User: What surface of the target, a DUF3437 domain-containing protein from Opisthokonta, does this nanobody cover?

Target sequence: MFQKRFYEWSRESDERIRHAGVLALSAIVLAYPYSVPSFLPEVLMQLCPHTSDKQPMQGTAKKALSEFKRTHQDSWHEHKMQFSEDQLSILTDLLVSPNYYV

Starting nanobody: QVQLVESGGGLVQAGGSLRLSCAASGLTVSDSLLGWFRQAPGKEREFVAAILYTSLTAYADSVKGRFTISRDNSKNTQYLQMNSLKPEDTAVYYCAAVSLEPDDDDSSSYYWGQGTQVTVSS

Modelled complex:
């Protein structure tokens, strides 16, 4: 799956490569503002750890998750059905954090 | 004022080849993550290929072995070489780019082309 390559980049110790991986994962999330294809929950799970990464990875990940919340909120009751309970727990904790709204 | 201008789309018979080009201005491809997405009528948008400034690449499974993404830094242009085309490859193809150079607020902006139609007849 193409996100495996982007995930590999996002785990690199080289910060420019890691940022590129985070940008690529973020681009996938942003490409589906009104739908949740079957691969998207895992892409979101791969992106989430970078909200605690150093800049610019942290800002990149937080911006993408904030935009995901904004565009999916009106249909969330349907969209959340694509996620497992564990994935929802992680995502909900991150999306209600005040740090995403500042 | 970043612009991405796609060209090279058209009609081709199955088994044929096309090369898409995406010329950038206002953004330097040698400092960027570059890529292509496509969208067929009635279908969701689909990732196709990406190339990093280090020349690391990623491809969708449906195009691996048939499509090759590349860039030419001297022309500030990225390319998608599409070989062994199938009717299933029919779509509007969009190039994308994001600069890895930090801006003042430590964020990056994504840029998209207008799209170019590729039609593969059986």
């Amino acid at each position: 799956m193409f996100q495996k390559r982007f995930y590999e980049w996002s785990r690199e110790s080289d910060e420019r490569i890691r940022h590129a991986g985070v940008l690529a994962l973020s681009a996938i999330v942003l490409a589906y503002p009104y739908s949740v294809p079957s691969f998207l929950p895992e892409v979101l799970m791969q992106l989430c750890p970078h909200t605690s990464d150093k800049q610019p990875m942290q800002g990149t990940a937080k911006k993408a998750l904030s935009e995901f919340k904004r565009t999916h909120q009106d249909s969330w009751h349907e969209h959340k059905m694509q996620f497992s309970e564990d994935q929802l727990s992680i995502l909900t904790d991150l999306l209600v954090s005040p740090n995403y709204y500042v | 004022q970043v612009q991405l201008v796609e060209s090279g789309g058209g009609l081709v018979q199955a088994g044929g080849s096309l090369r898409l080009s995406c010329a950038a201005s206002g953004l330097t491809v040698s400092d960027s993550l570059l890529g292509w997405f496509r969208q067929a009528p009635g279908k969701e948008r689909e990732f196709v290929a990406a190339i990093l400034y280090t020349s690391l690449t990623a491809y969708a499974d449906s195009v691996k072995g048939r499509f090759t993404i590349s860039r030419d830094n001297s022309k500030n242009t990225q390319y998608l070489q599409m070989n062994s085309l199938k009717p299933e490859d029919t779509a509007v193809y969009y190039c994308a780019a994001v600069s890895l150079e930090p801006d003042d607020d430590d964020s990056s902006s994504y840029y998209w082309g207008q799209g170019t139609q590729v039609t593969v007849s059986s």

Advisor: It covers a mostly helical, largely hydrophobic face. The binder's CDR2 lies over the target's Trp9, Arg16, Ile17 and Ala20, its CDR3 follows Leu23, Ala27 and Leu30, and its framework meets Phe2, Phe6 and Tyr32. Numbering is sequential along each chain, with no antibody scheme applied. All structures and binding effects here are model predictions, not experimental findings.

User: What does L52S do in CDR2?

Advisor: It ranks far better and becomes the parent sequence. Leucine touches the target's Trp9, Ile17 and Ala20, while serine keeps only Trp9. The binder's Glu44 gains a hydrogen bond to target Ser35, though CDR3 loses some contacts. A smaller residue may let the whole nanobody settle more comfortably.

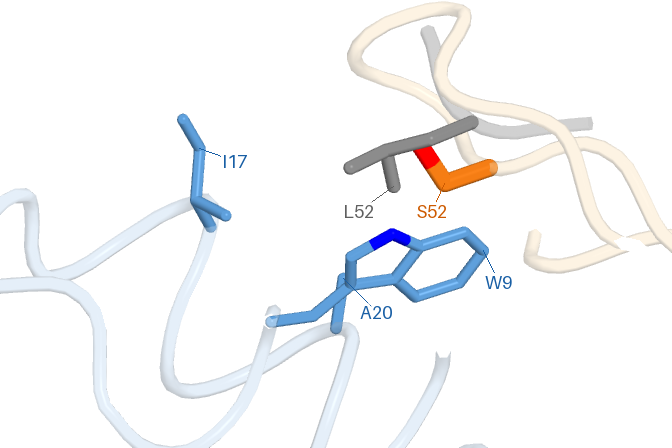
L52S beside target Trp9, Ile17 and Ala20, with the old side chain gray, the new one orange and target residues blue. Here and below, any dashes link polar atoms that lie close in one sampled model; a bond that most other predictions lack is treated as absent in the text.

User: How does Y53W/L100D compare with that parent?

Advisor: This mutant ranks worse. In CDR2, Tyr53 hydrogen-bonds to the backbone of target Arg16 and Ala20, and tryptophan loses both bonds while reaching His19. In CDR3, Asp100 bonds to target His19, which leucine only grazes, but that apparently fails to compensate.

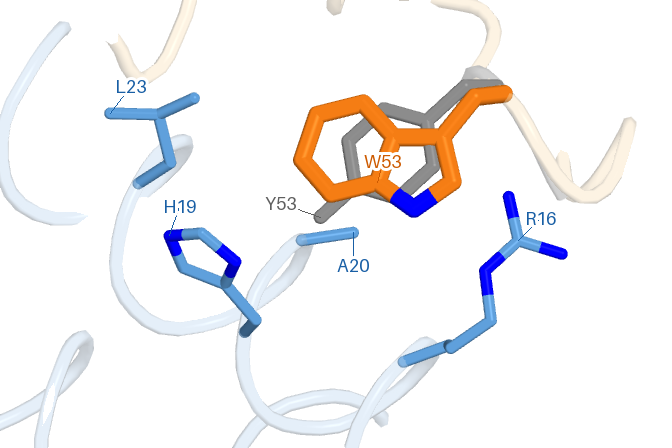
Y53W with target Arg16, His19, Ala20 and Leu23.

User: And Y53W alone?

Advisor: It also ranks worse. Tryptophan keeps the bond to the target's Arg16 backbone and adds contact with His19, but the Ala20 bond disappears, and binder Thr54 leaves target Ile17. Tyrosine's smaller ring and hydroxyl seem to suit this parent better.

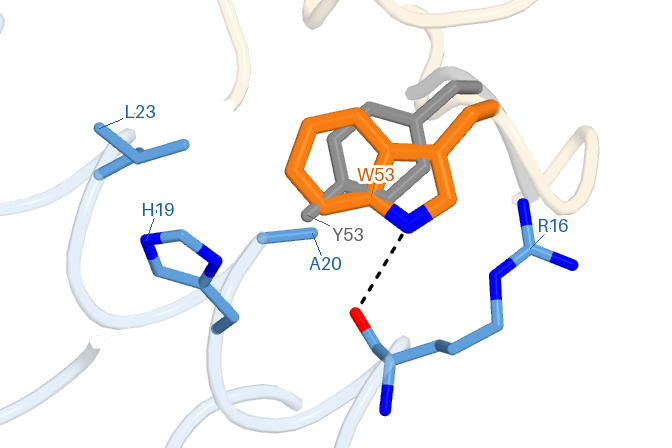
Y53W among target Arg16, His19, Ala20 and Leu23.

User: What about L56P/Y110I?

Advisor: The pair ranks worse. In CDR2, Leu56 spans the target's Trp9 and Ile17, whereas proline reaches only Trp9. In CDR3, Ile110 keeps tyrosine's contact with target Leu30 and adds Ala27. The shorter, rigid proline is a plausible cause, but neither mutation is isolated.

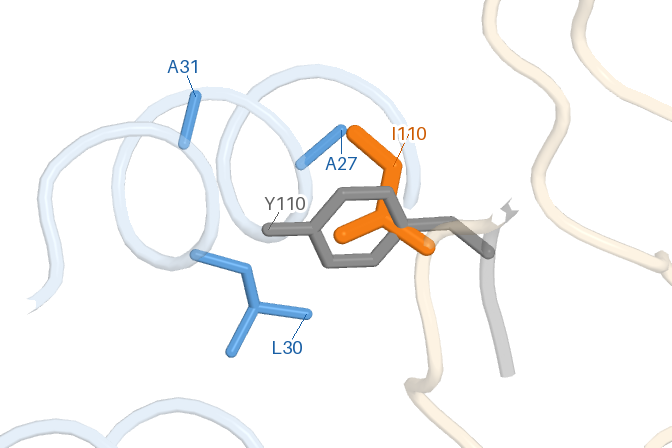
Y110I next to target Ala27, Leu30 and Ala31.

User: How does Y53G/P102Q fare?

Advisor: It ranks far worse. Glycine gives up the ring that lies against target Arg16, Ala20 and Leu23, along with both hydrogen bonds. Binder position 102 has no steady contact as proline or glutamine, so the missing ring is the likelier explanation.

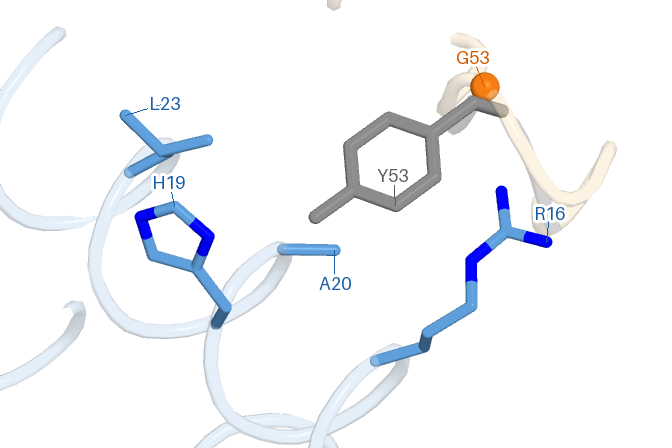
Y53G facing target Arg16, His19, Ala20 and Leu23.

User: What happens with S52K?

Advisor: The mutant ranks far worse. Lysine trades serine's contact with target Trp9 for Ala20, and the binder's neighboring Tyr53 loses its hold on that alanine. A long, charged chain probably crowds a spot where leucine already seems too large.

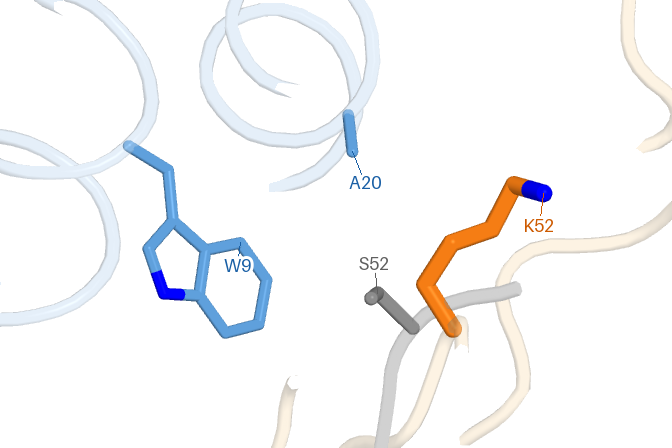
S52K near target Trp9 and Ala20.

User: And Y53W/L100D/Y110L?

Advisor: This combination ranks better, and all three mutations enter the parent sequence. Leu110 touches target Ala31 as well as Leu30. Asp100 now hydrogen-bonds to target His19 and Thr60 and forms a salt bridge with Lys63, while Trp53 keeps the Arg16 backbone bond. Since Y53W/L100D ranks worse without it, Y110L makes the difference in this background, perhaps by letting CDR3 sit where the aspartate can reach its partners.

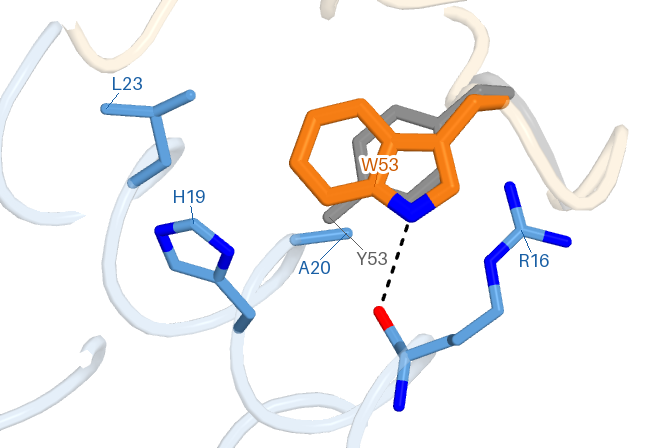
Y53W against target Arg16, His19, Ala20 and Leu23.

User: What does L56T/Y59G/L110D do to the new parent?

Advisor: It ranks far worse, and the model cannot place the binder with confidence, so the new contacts are unknown. The mutations replace both leucines that cover hydrophobic target patches, Trp9 with Ile17 and Leu30 with Ala31, plus a tyrosine that only brushes target Phe2. Polar replacements may suit those patches poorly.

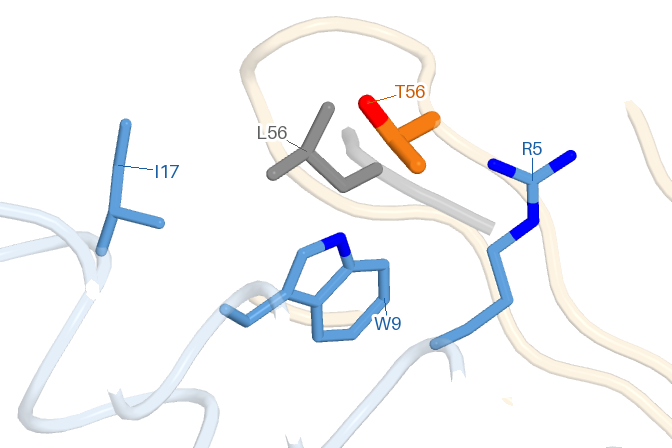
L56T with target Arg5, Trp9 and Ile17.

User: How about L56K/Y59F/S99G?

Advisor: The ranking is about the same, so the parent stays. Lys56 still touches target Trp9 and Ile17, presumably because its long carbon chain can stand in for leucine. Binder positions 59 and 99 have little target contact before or after.

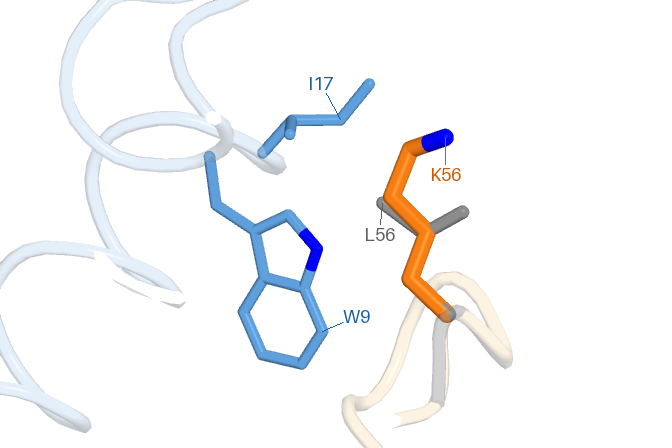
L56K alongside target Trp9 and Ile17.

User: What is the effect of L33E in CDR1?

Advisor: It leaves the ranking essentially unchanged and is not kept. Leucine touches target Leu23 and Ala24, and glutamate shifts to Ala20 and Leu23. The contacts do not explain why a charge is tolerated beside these nonpolar residues.

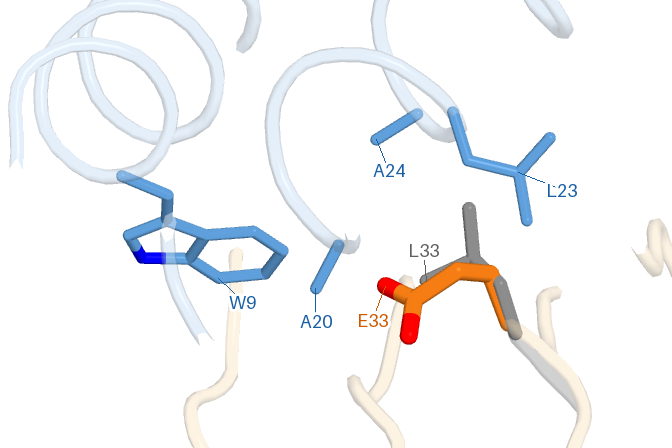
L33E near target Trp9, Ala20, Leu23 and Ala24.

User: And A50W in CDR2?

Advisor: It ranks about level with the parent, which stays. Alanine meets only target Phe6, while tryptophan also reaches Trp9, Ala24 and Ala27. However, the binder's Phe37 and Phe47 shift from target Tyr32 and Phe2 to Ile28, so the rearrangement may offset the added contact.

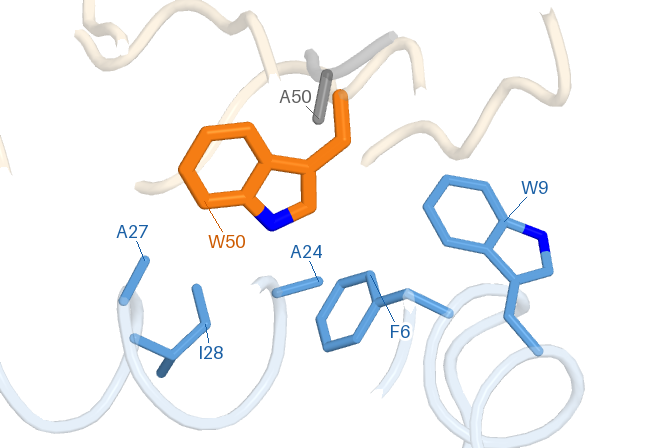
A50W among target Phe6, Trp9, Ala24, Ala27 and Ile28.

User: What does L110S do?

Advisor: It ranks worse. Leucine lies against target Leu30 and Ala31, but serine makes no steady contact, and the framework contacts shift too. This single mutation suggests that the patch needs a hydrophobic side chain large enough to cover it.

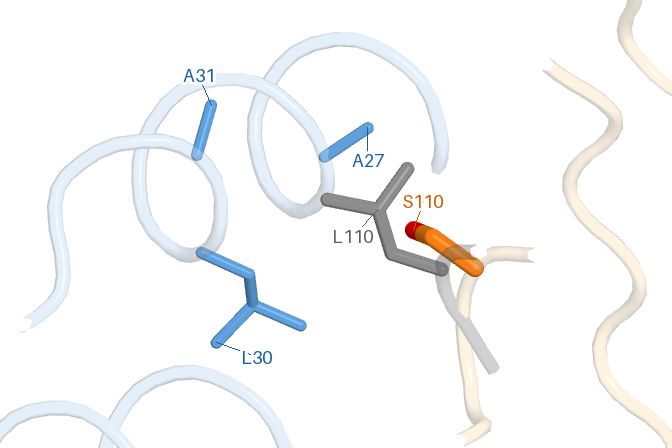
L110S opposite target Ala27, Leu30 and Ala31.

User: Where does T54I/L56G/D100Y land?

Advisor: It ranks worse than the parent. Ile54 keeps threonine's contacts with target Arg16 and Ile17, but Gly56 loses Ile17 and hardly reaches Trp9. Tyr100 rests against target His19 and Pro56 without aspartate's hydrogen bonds or its salt bridge to Lys63. Either loss could account for the drop.

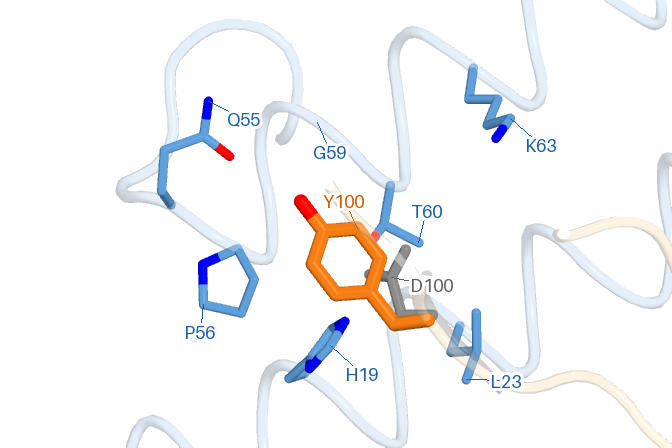
D100Y with target His19, Leu23, Pro56, Thr60 and Lys63.

User: What about L56D/E101N/L110Y?

Advisor: This mutant ranks far worse. Asp56 keeps target Trp9 but loses Ile17, and Tyr110 exchanges target Ala31 for Ala27. Asn101 drops glutamate's faint contact with target Lys63. A short, charged residue on the hydrophobic Trp9 patch is a likely cost, though the returning tyrosine may contribute.

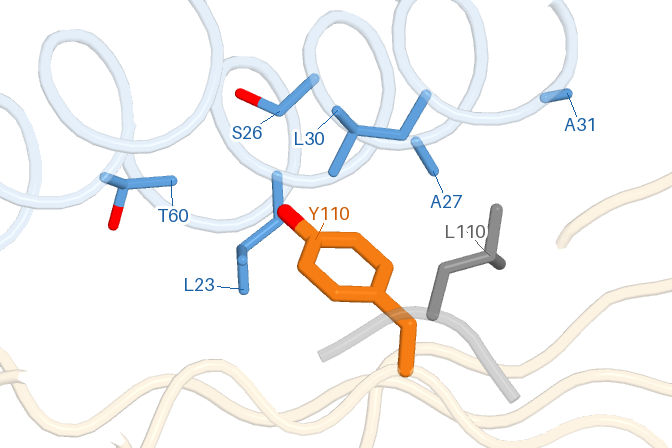
L110Y near target Leu23, Ala27, Leu30 and Ala31.

User: And S52A/L56G/L110S?

Advisor: Together they rank far worse. Ala52 touches target Trp9 just as serine does, but Gly56 and Ser110 leave their hydrophobic patches almost bare. The drop exceeds that of L110S alone, so the CDR2 mutations appear to add a cost, more plausibly through the glycine.

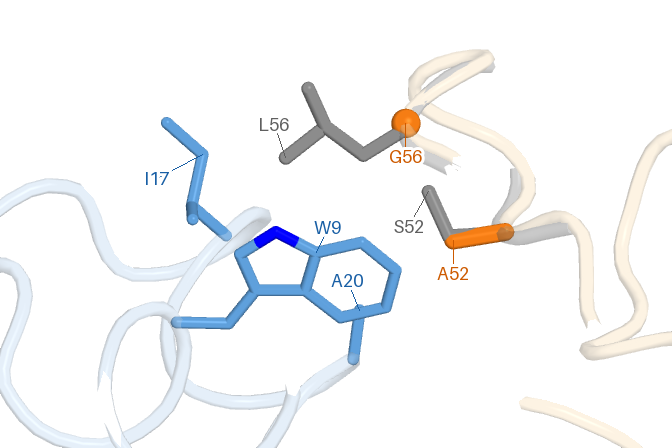
S52A and L56G beside target Trp9, Ile17 and Ala20.

User: How does S108I/S109K in CDR3 fare?

Advisor: It ranks better and becomes the parent sequence. Ser108 only skims target Leu30, whereas isoleucine nestles against Leu30, Lys63 and Ala64. Lys109 gains just a glancing contact with Leu30, and binder Asp100 loses target His19. The added hydrophobic contact of Ile108 is the likelier benefit, although the two mutations are not separated.

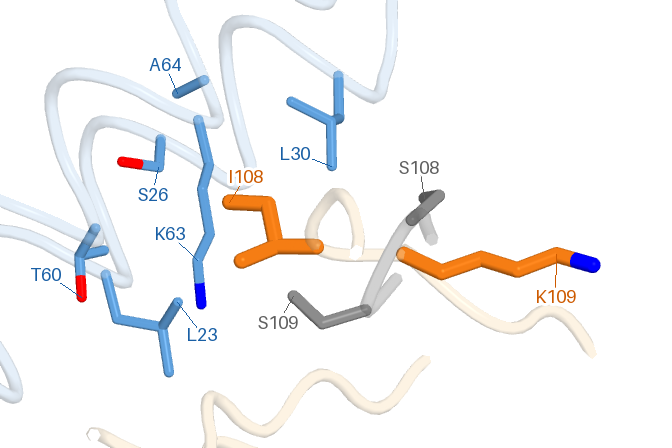
S108I and S109K with target Leu30, Thr60, Lys63 and Ala64.

User: What happens with S107T?

Advisor: The ranking hardly moves, and the parent is retained. Serine and threonine both just brush target Lys63, so the extra methyl group seems to find little to do.

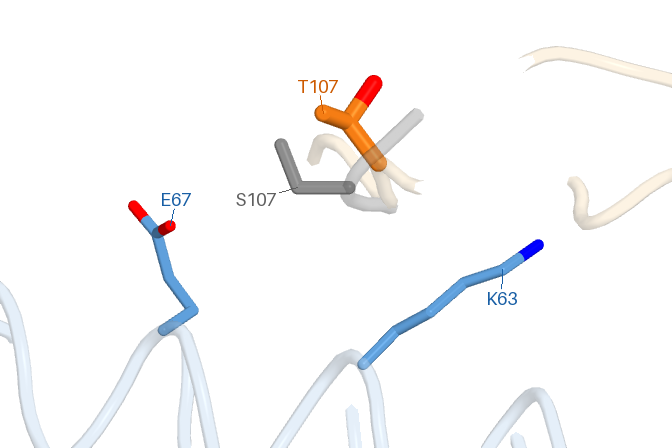
S107T near target Lys63 and Glu67.

User: And D104G?

Advisor: It ranks about the same and is not carried forward. Neither residue at this CDR3 position makes steady target contact. Binder Asp100 regains its hydrogen bond to target His19 with no clear benefit, suggesting that this bond matters little here.

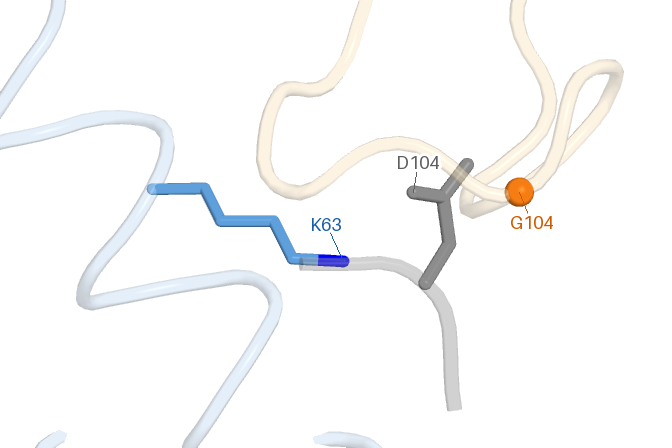
D104G with target Lys63.

User: Which design ranks highest overall, and what does this target want from a binder?

Advisor: The best is L52S/Y53W/L100D/S108I/S109K/Y110L, which ranks far better than the start and has a confidently predicted interface.

Final sequence: QVQLVESGGGLVQAGGSLRLSCAASGLTVSDSLLGWFRQAPGKEREFVAAISWTSLTAYADSVKGRFTISRDNSKNTQYLQMNSLKPEDTAVYYCAAVSDEPDDDDSIKLYWGQGTQVTVSS

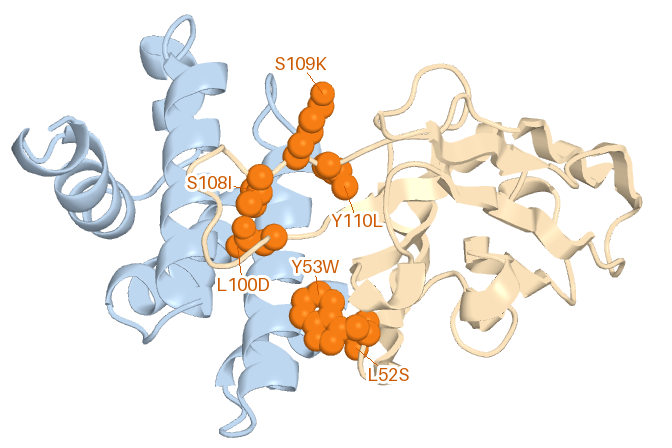
The final complex, with the target pale blue, the binder pale orange and side chains that differ from the start as orange spheres.

In CDR2, the predictions favor a small residue at binder position 52 beside target Trp9, and an aromatic ring at 53 over Ala20 and Leu23. Tryptophan there comes out ahead only alongside both CDR3 mutations L100D and Y110L. Position 56 appears to need enough carbon chain to span target Trp9 and Ile17, as leucine and lysine do.

In CDR3, they favor leucine at 110 and probably isoleucine at 108, flanking target Leu30, with aspartate at 100 pairing with Thr60 and Lys63. The binder's framework residues Phe37, Glu44, Arg45 and Phe47 complete the interface around target Phe2, Phe6 and Tyr32, though no mutant probes them.

The predictions disfavor leucine or lysine at 52 and serine at 110. Glycine at 53, short side chains at 56 and aspartate at 110 also look unfavorable, although they appear only in combinations. Extra contact alone, as with A50W, does not ensure a better predicted binder.